# Changing a minibinder for XapR

The target was XapR, a bacterial HTH-type transcriptional regulator.

Target sequence: MELRQLEHFVAAAEELHFTRAAKRMNIVQSGLSSSIGALERELHARLFVRSTRAVRLTREGEVLLGEARRILAAGAGRGAGDTAG

Starting binder: MSERERRLQLKIDLAAFRVQLRILKSLISSRSSSDEDDDDDEDLPDIAAILEALAKYAKKLAKNPKFAKKVYEAYREALA

Structure prediction before any mutation:
């Protein structure tokens, strides 16, 4: 599991729309979908439920989202003083 | 590889471990554990695969004492 895969996952989880998430990450939708599929294979679990009308998180997806946000905040390691406000 | 990168990878591994614990808990809850099952491979033995993945991540994490404690805490949390 790689940091980039977590970035793709968080975008998808926040957008709940794979095309919008891919645009947010500046990649093609098939690349986003593939990244999420690799996560699902590694975890032996579905992270999203796709219905005919909607994408939503599974319970496993909700757990990963909480953890991924924590990891990405720590991994960003940016200059903390550069936030507007 | 820097300490920072190693620590980040351990946090990623811990996240995978927590998700696997969630899956295991769900499977146990949906199965009464009162029966010794026949070896039924028709529908992927999800529990065996999940236990194997849990052991893999726990072994990697346990090499760092701080993360070994987090693994134990995750187990306790999942069982509650």
């Amino acid at each position: 599991m790689e940091l980039r895969q977590l970035e793709h996952f968080v975008a998808a989880a926040e957008e709940l729309h794979f095309t919008r998430a891919a645009k947010r990450m500046n990649i093609v939708q098939s690349g986003l979908s593939s990244s999420i599929g690799a996560l699902e294979r590694e975890l032996h679990a579905r992270l999203f439920v796709r219905s005919t009308r909607a994408v939503r998180l599974t319970r496993e997806g909700e757990v990963l989202l909480g953890e991924a946000r924590r990891i990405l905040a720590a991994g960003a390691g940016r200059g903390a003083g550069d936030t507007a406000g | 590889m820097s300490e920072r990168e190693r620590r980040l990878q351990l946090k990623i591994d811990l996240a995978a471990f927590r998700v696997q614990l969630r899956i295991l808990k769900s499977l146990i809850s949906s199965r009464s554990s009162s029966d010794e099952d026949d070896d039924d491979d028709e529908d992927l033995p999800d529990i065996a695969a999940i236990l194997e993945a849990l052991a893999k991540y726990a072994k990697k994490l346990a090499k760092n004492p701080k993360f070994a404690k987090k693994v134990y805490e995750a187990y306790r949390e999942a069982l509650a």

All structures and binding outcomes here came from computer prediction, not from experiments.

## The middle of the binder's first helix

The first step made K11R, Q20D and I23L. K11 had grazed the target's I71 and A74, Q20 had lain against its L43 and hydrogen-bonded to that residue's backbone, and I23 had touched its A45 and E60. For this binder, the set was predicted to be roughly binding-neutral. The variant could not be placed reliably, leaving its contacts unknown, and the starting binder remained the working design.

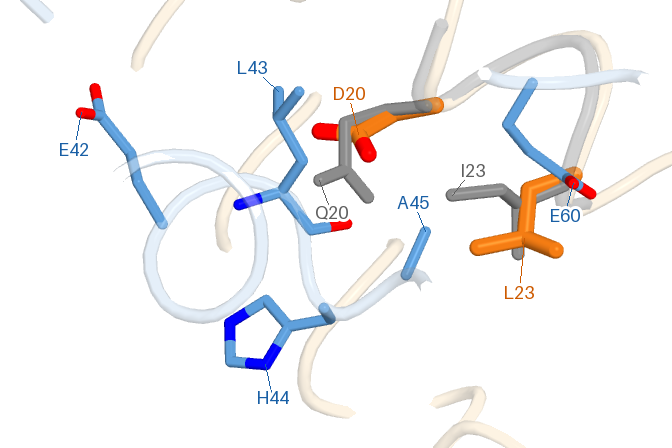
I23L and Q20D overlaid on the earlier pose near target L43, A45 and E60, with old side chains gray, new ones orange and target residues blue. In every panel, a dashed line is a polar contact in that particular model; the text counts only contacts that most of the models share.

Next came I12A, A16R and R18E. I12 had nestled among the target's M1, L3, L6 and I71, A16 had touched M1, and R18 had formed a salt bridge with E67 while lying near R70. Here the changes lowered predicted binding and were dropped. No dependable pose emerged, but lost hydrophobic bulk or a reversed charge facing E67 could have been responsible.

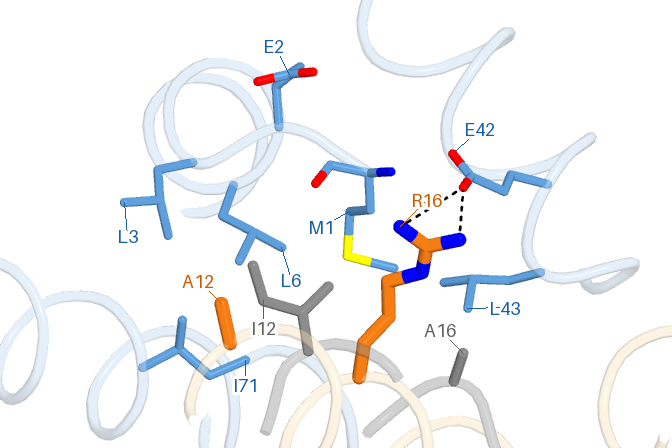
I12A and A16R with target M1, L3, L6 and I71.

Q9W, A15N and Q20Y followed. Q9 had brushed the target's M1, A15 had rested on E67, and Q20 on L43. I read the prediction as a loss for binding, and the set was discarded. The pose was uncertain, though larger side chains may have crowded the interface.

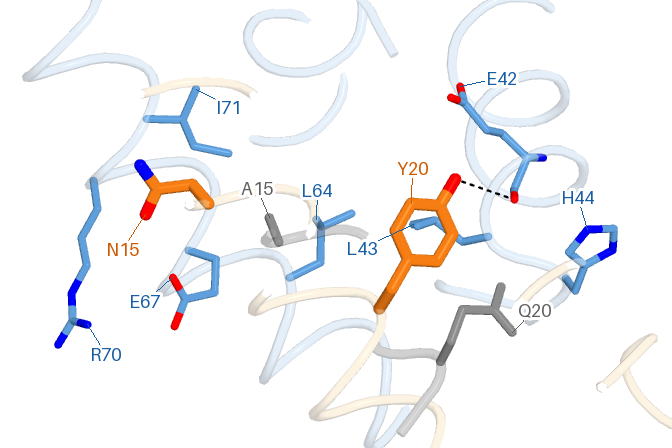
Q20Y and A15N with target L43 and E67.

A15E and Q20R put charges at the positions touching the target's E67 and L43. The pair underperformed the working design in the model and was not kept. No placement was convincing, but a glutamate might have repelled E67.

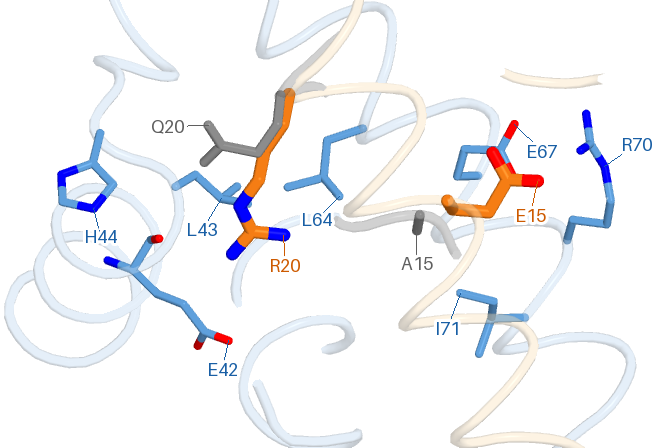
Q20R and A15E overlaid on the earlier pose near target L43 and E67.

R4A, A15L and Q20D changed an arginine with no steady partner, plus the same contacts with the target's E67 and L43. Predicted binding was impaired, and the working design stood. The pose was unresolved. Since Q20D had appeared in a neutral set, suspicion fell more on the other two changes.

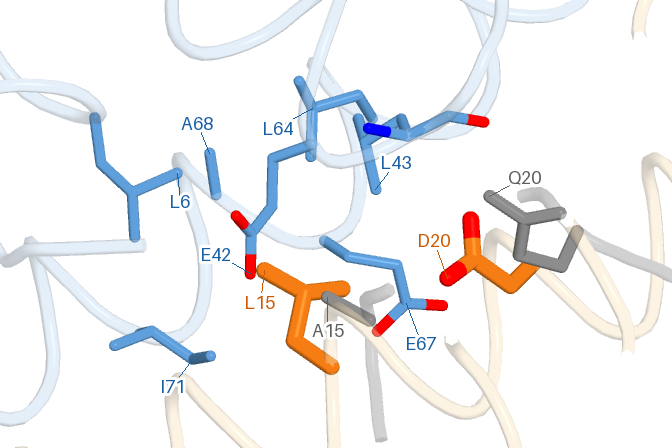
A15L and Q20D with target L43, L64 and E67.

## Around the target's L43, A45 and E60

I23T altered the residue touching the target's A45 and E60, while P45E changed a binder loop residue with no lasting contact. With both, the expected result was little change in binding, and neither was adopted. Although the pose was unclear, position 23 seemed to tolerate a smaller side chain.

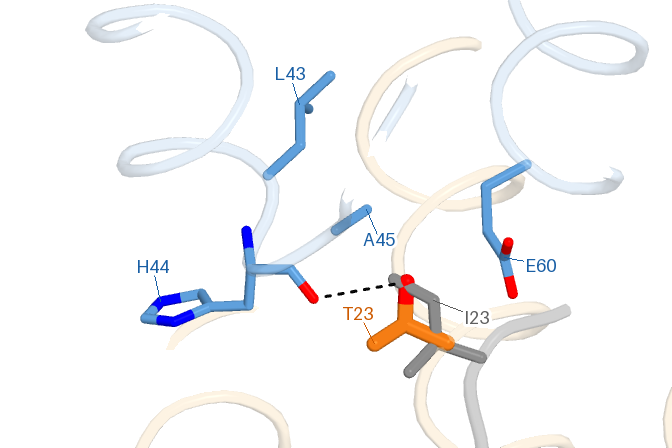
I23T with target A45 and E60.

V19E and I23A came next. V19 had sat against the target's L43, V63 and L64, and I23 against A45 and E60. The pair was predicted to hinder binding and was set aside. Contacts could not be assigned, but burying a carboxylate in that hydrophobic patch would plausibly be costly.

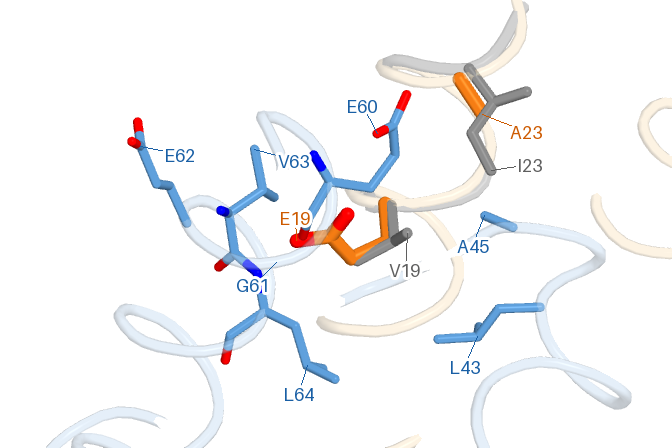
V19E and I23A overlaid on the earlier pose near target L43, E60, V63 and L64.

Q20P and I23V changed the neighbors of the target's L43, A45 and E60, and L61Y changed a second-helix residue with no steady contact. Together they lowered modelled binding and were dropped. The pose was unreliable. Proline, lacking a backbone NH, may have disrupted the first helix.

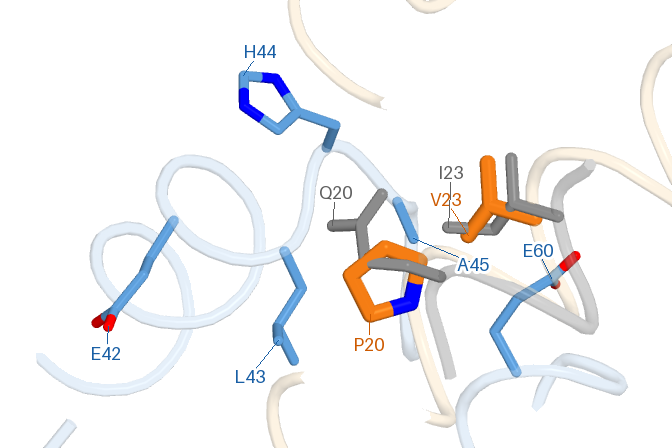
I23V and Q20P with target L43, A45 and E60.

## Along the helix face

I12K and V19D replaced the residues lying on the target's two hydrophobic patches, M1/L3/L6/I71 and L43/V63/L64. I took the computed result as a loss for binding, and kept neither. No trustworthy pose appeared, but both patches probably disfavor charge.

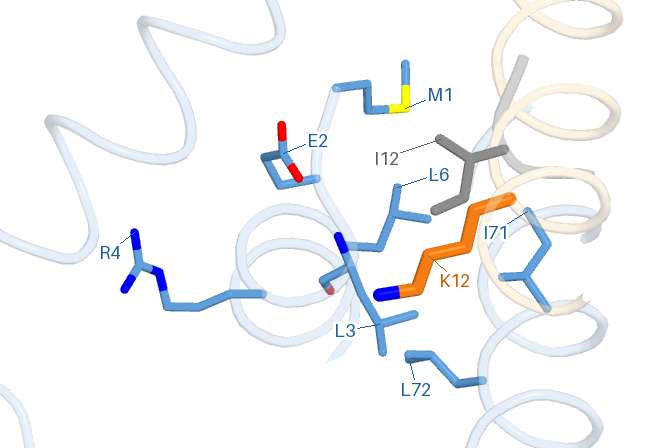
I12K overlaid on the earlier pose near target M1, L3, L6 and I71.

R18W and Q20K replaced the binder's salt bridge partner for the target's E67 and its contact with L43. This variant fell behind the working design in the prediction and was abandoned. Its placement was doubtful. As with R18E, losing the positive charge beside E67 may have contributed.

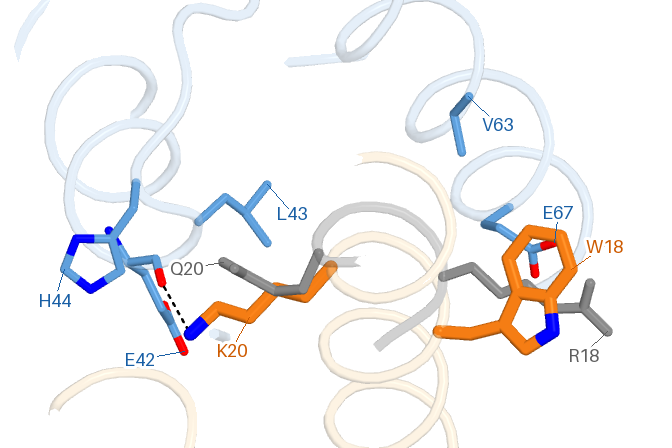
Q20K and R18W with target L43, V63 and E67.

L8I, K11Q and V19P followed. L8 had touched the target's L3 and G75, K11 had skimmed I71 and A74, and V19 had covered L43, V63 and L64. Computed binding was impaired, so the set was dropped. The pose was undetermined, though proline could have distorted both the helix and its hydrophobic contact.

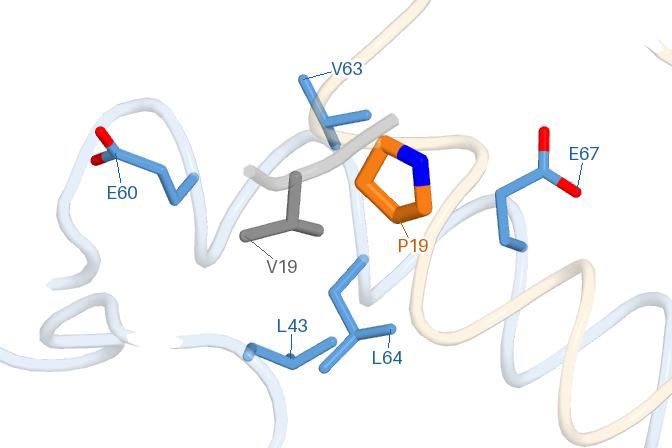
V19P with target L43, V63 and L64.

K11L, A15F and I23V changed the light contact with the target's I71 and A74 and the firmer ones with E67, A45 and E60. Taking them on was expected to cost binding, and the working design stayed. Again no pose was dependable. Every larger residue at position 15 had come in a losing set, suggesting limited room there.

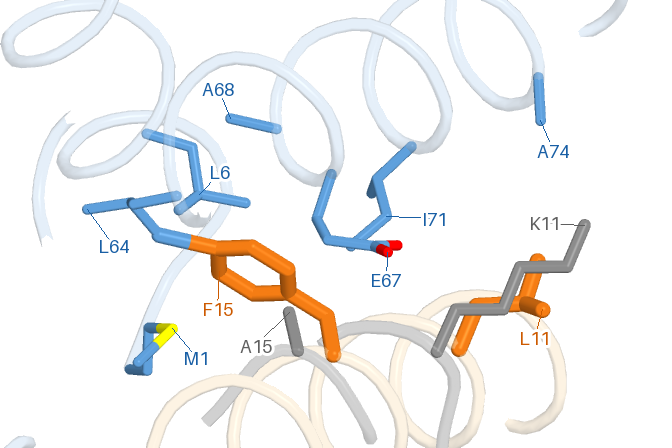
A15F and K11L with target L64, E67, I71 and A74.

## The end of the first helix and nearby positions

R22H and I23V changed the residues resting on the target's V63 and on its A45 and E60. The pair was predicted to help binding and entered the working design. H22 kept V63 and both touched and hydrogen-bonded to the target's R59, while V23 retained A45 and E60. The binder's L8 reached target I71, and Q20's hydrogen bond moved to the target's E42 backbone. A mostly neutral histidine may suit R59 better than another arginine, though neither change was tried alone.

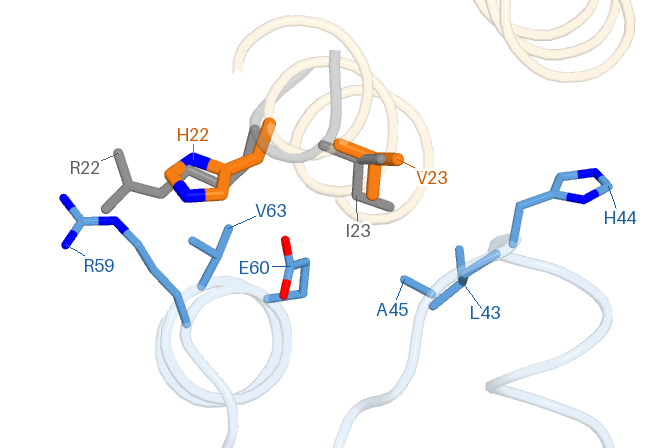
I23V and R22H with target A45, R59, E60 and V63.

Q20P was then paired with K69R. Q20 had touched the target's L43 and bonded to the E42 backbone, while K69, in the binder's third helix, had no steady partner. Here predicted binding fell sharply, and both were rejected. The variant had no reliable pose, and a helix broken by proline was again the likeliest explanation.

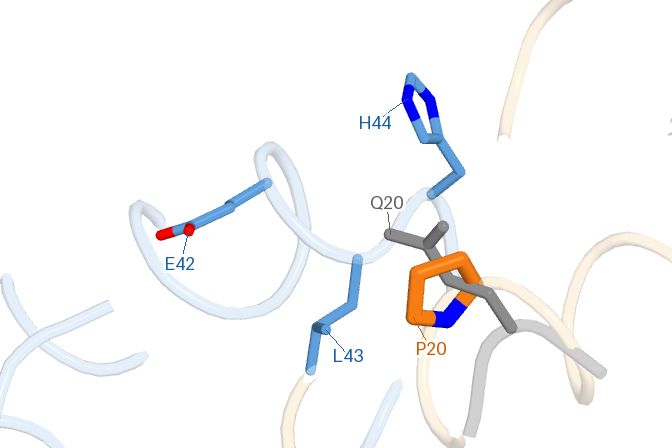
Q20P overlaid on the earlier pose near target E42, L43 and H44.

S26R and A78I came next. S26 had only grazed the target's E60, and the third helix's A78 had made no lasting contact. I read the prediction as a large gain for binding, and both were carried forward. R26 formed a salt bridge with E60, I78 still had no steady partner, and the binder's L8 lost target I71. The long, positive side chain reaching E60 probably explained the gain, although A78I could have contributed indirectly.

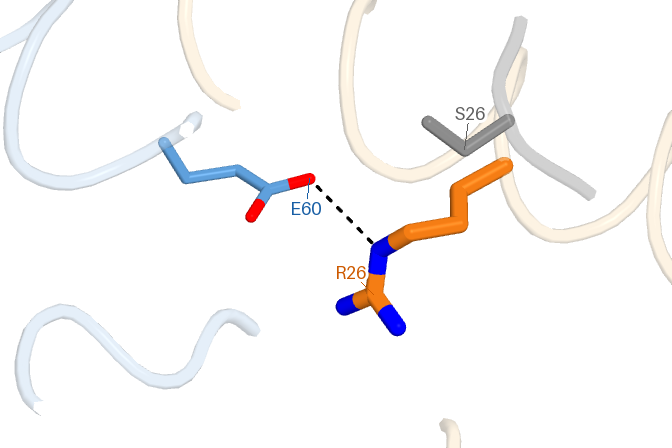
S26R with target E60.

Q20L, S30R and L54A followed. Only Q20 had steadily touched the target, at L43 and the E42 backbone. The set outperformed the working design in the model and was kept. L20 lay against L43 without the hydrogen bond, R30 and A54 made no steady contacts, and V23 lost the target's A45. Leucine may be a better hydrophobic match for L43, but the contacts did not settle which change helped.

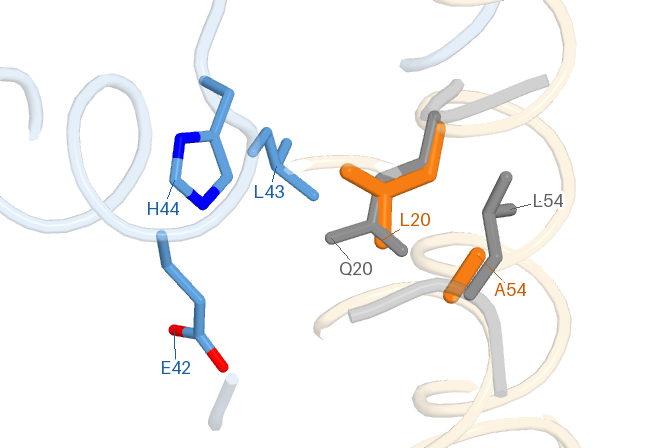
Q20L and L54A with target E42, L43 and H44.

## What the predictions favor against XapR

The best design carried Q20L, R22H, I23V, S26R, S30R, L54A and A78I. It was predicted to bind far better than the start, with a confidently modelled interface.

Final binder: MSERERRLQLKIDLAAFRVLLHVLKRLISRRSSSDEDDDDDEDLPDIAAILEAAAKYAKKLAKNPKFAKKVYEAYREILA

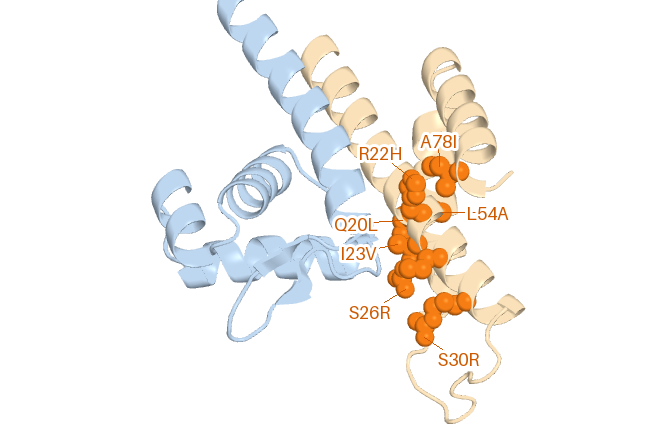
The final complex, with the target pale blue, the binder pale orange and side chains differing from the start as orange spheres.

The predictions favor one helix with hydrophobic side chains at binder positions 8 and 12, covering the target's M1, L3, L6 and I71, and at 19 and 20, covering its L43 and L64. They favor arginines at 18 and 26, paired with the target's E67 and E60. Small alanines fit at 15 and 16, with histidine at 22 against target V63 and valine at 23 against E60. From the second helix, I50 touched the target's H44 and Y57 hydrogen-bonded to its E42.

Because the changes came in groups, these preferences are inferences. They argue against charge at binder positions 12 and 19, bulk at 15, loss of the arginine at 18, and proline within the binding helix.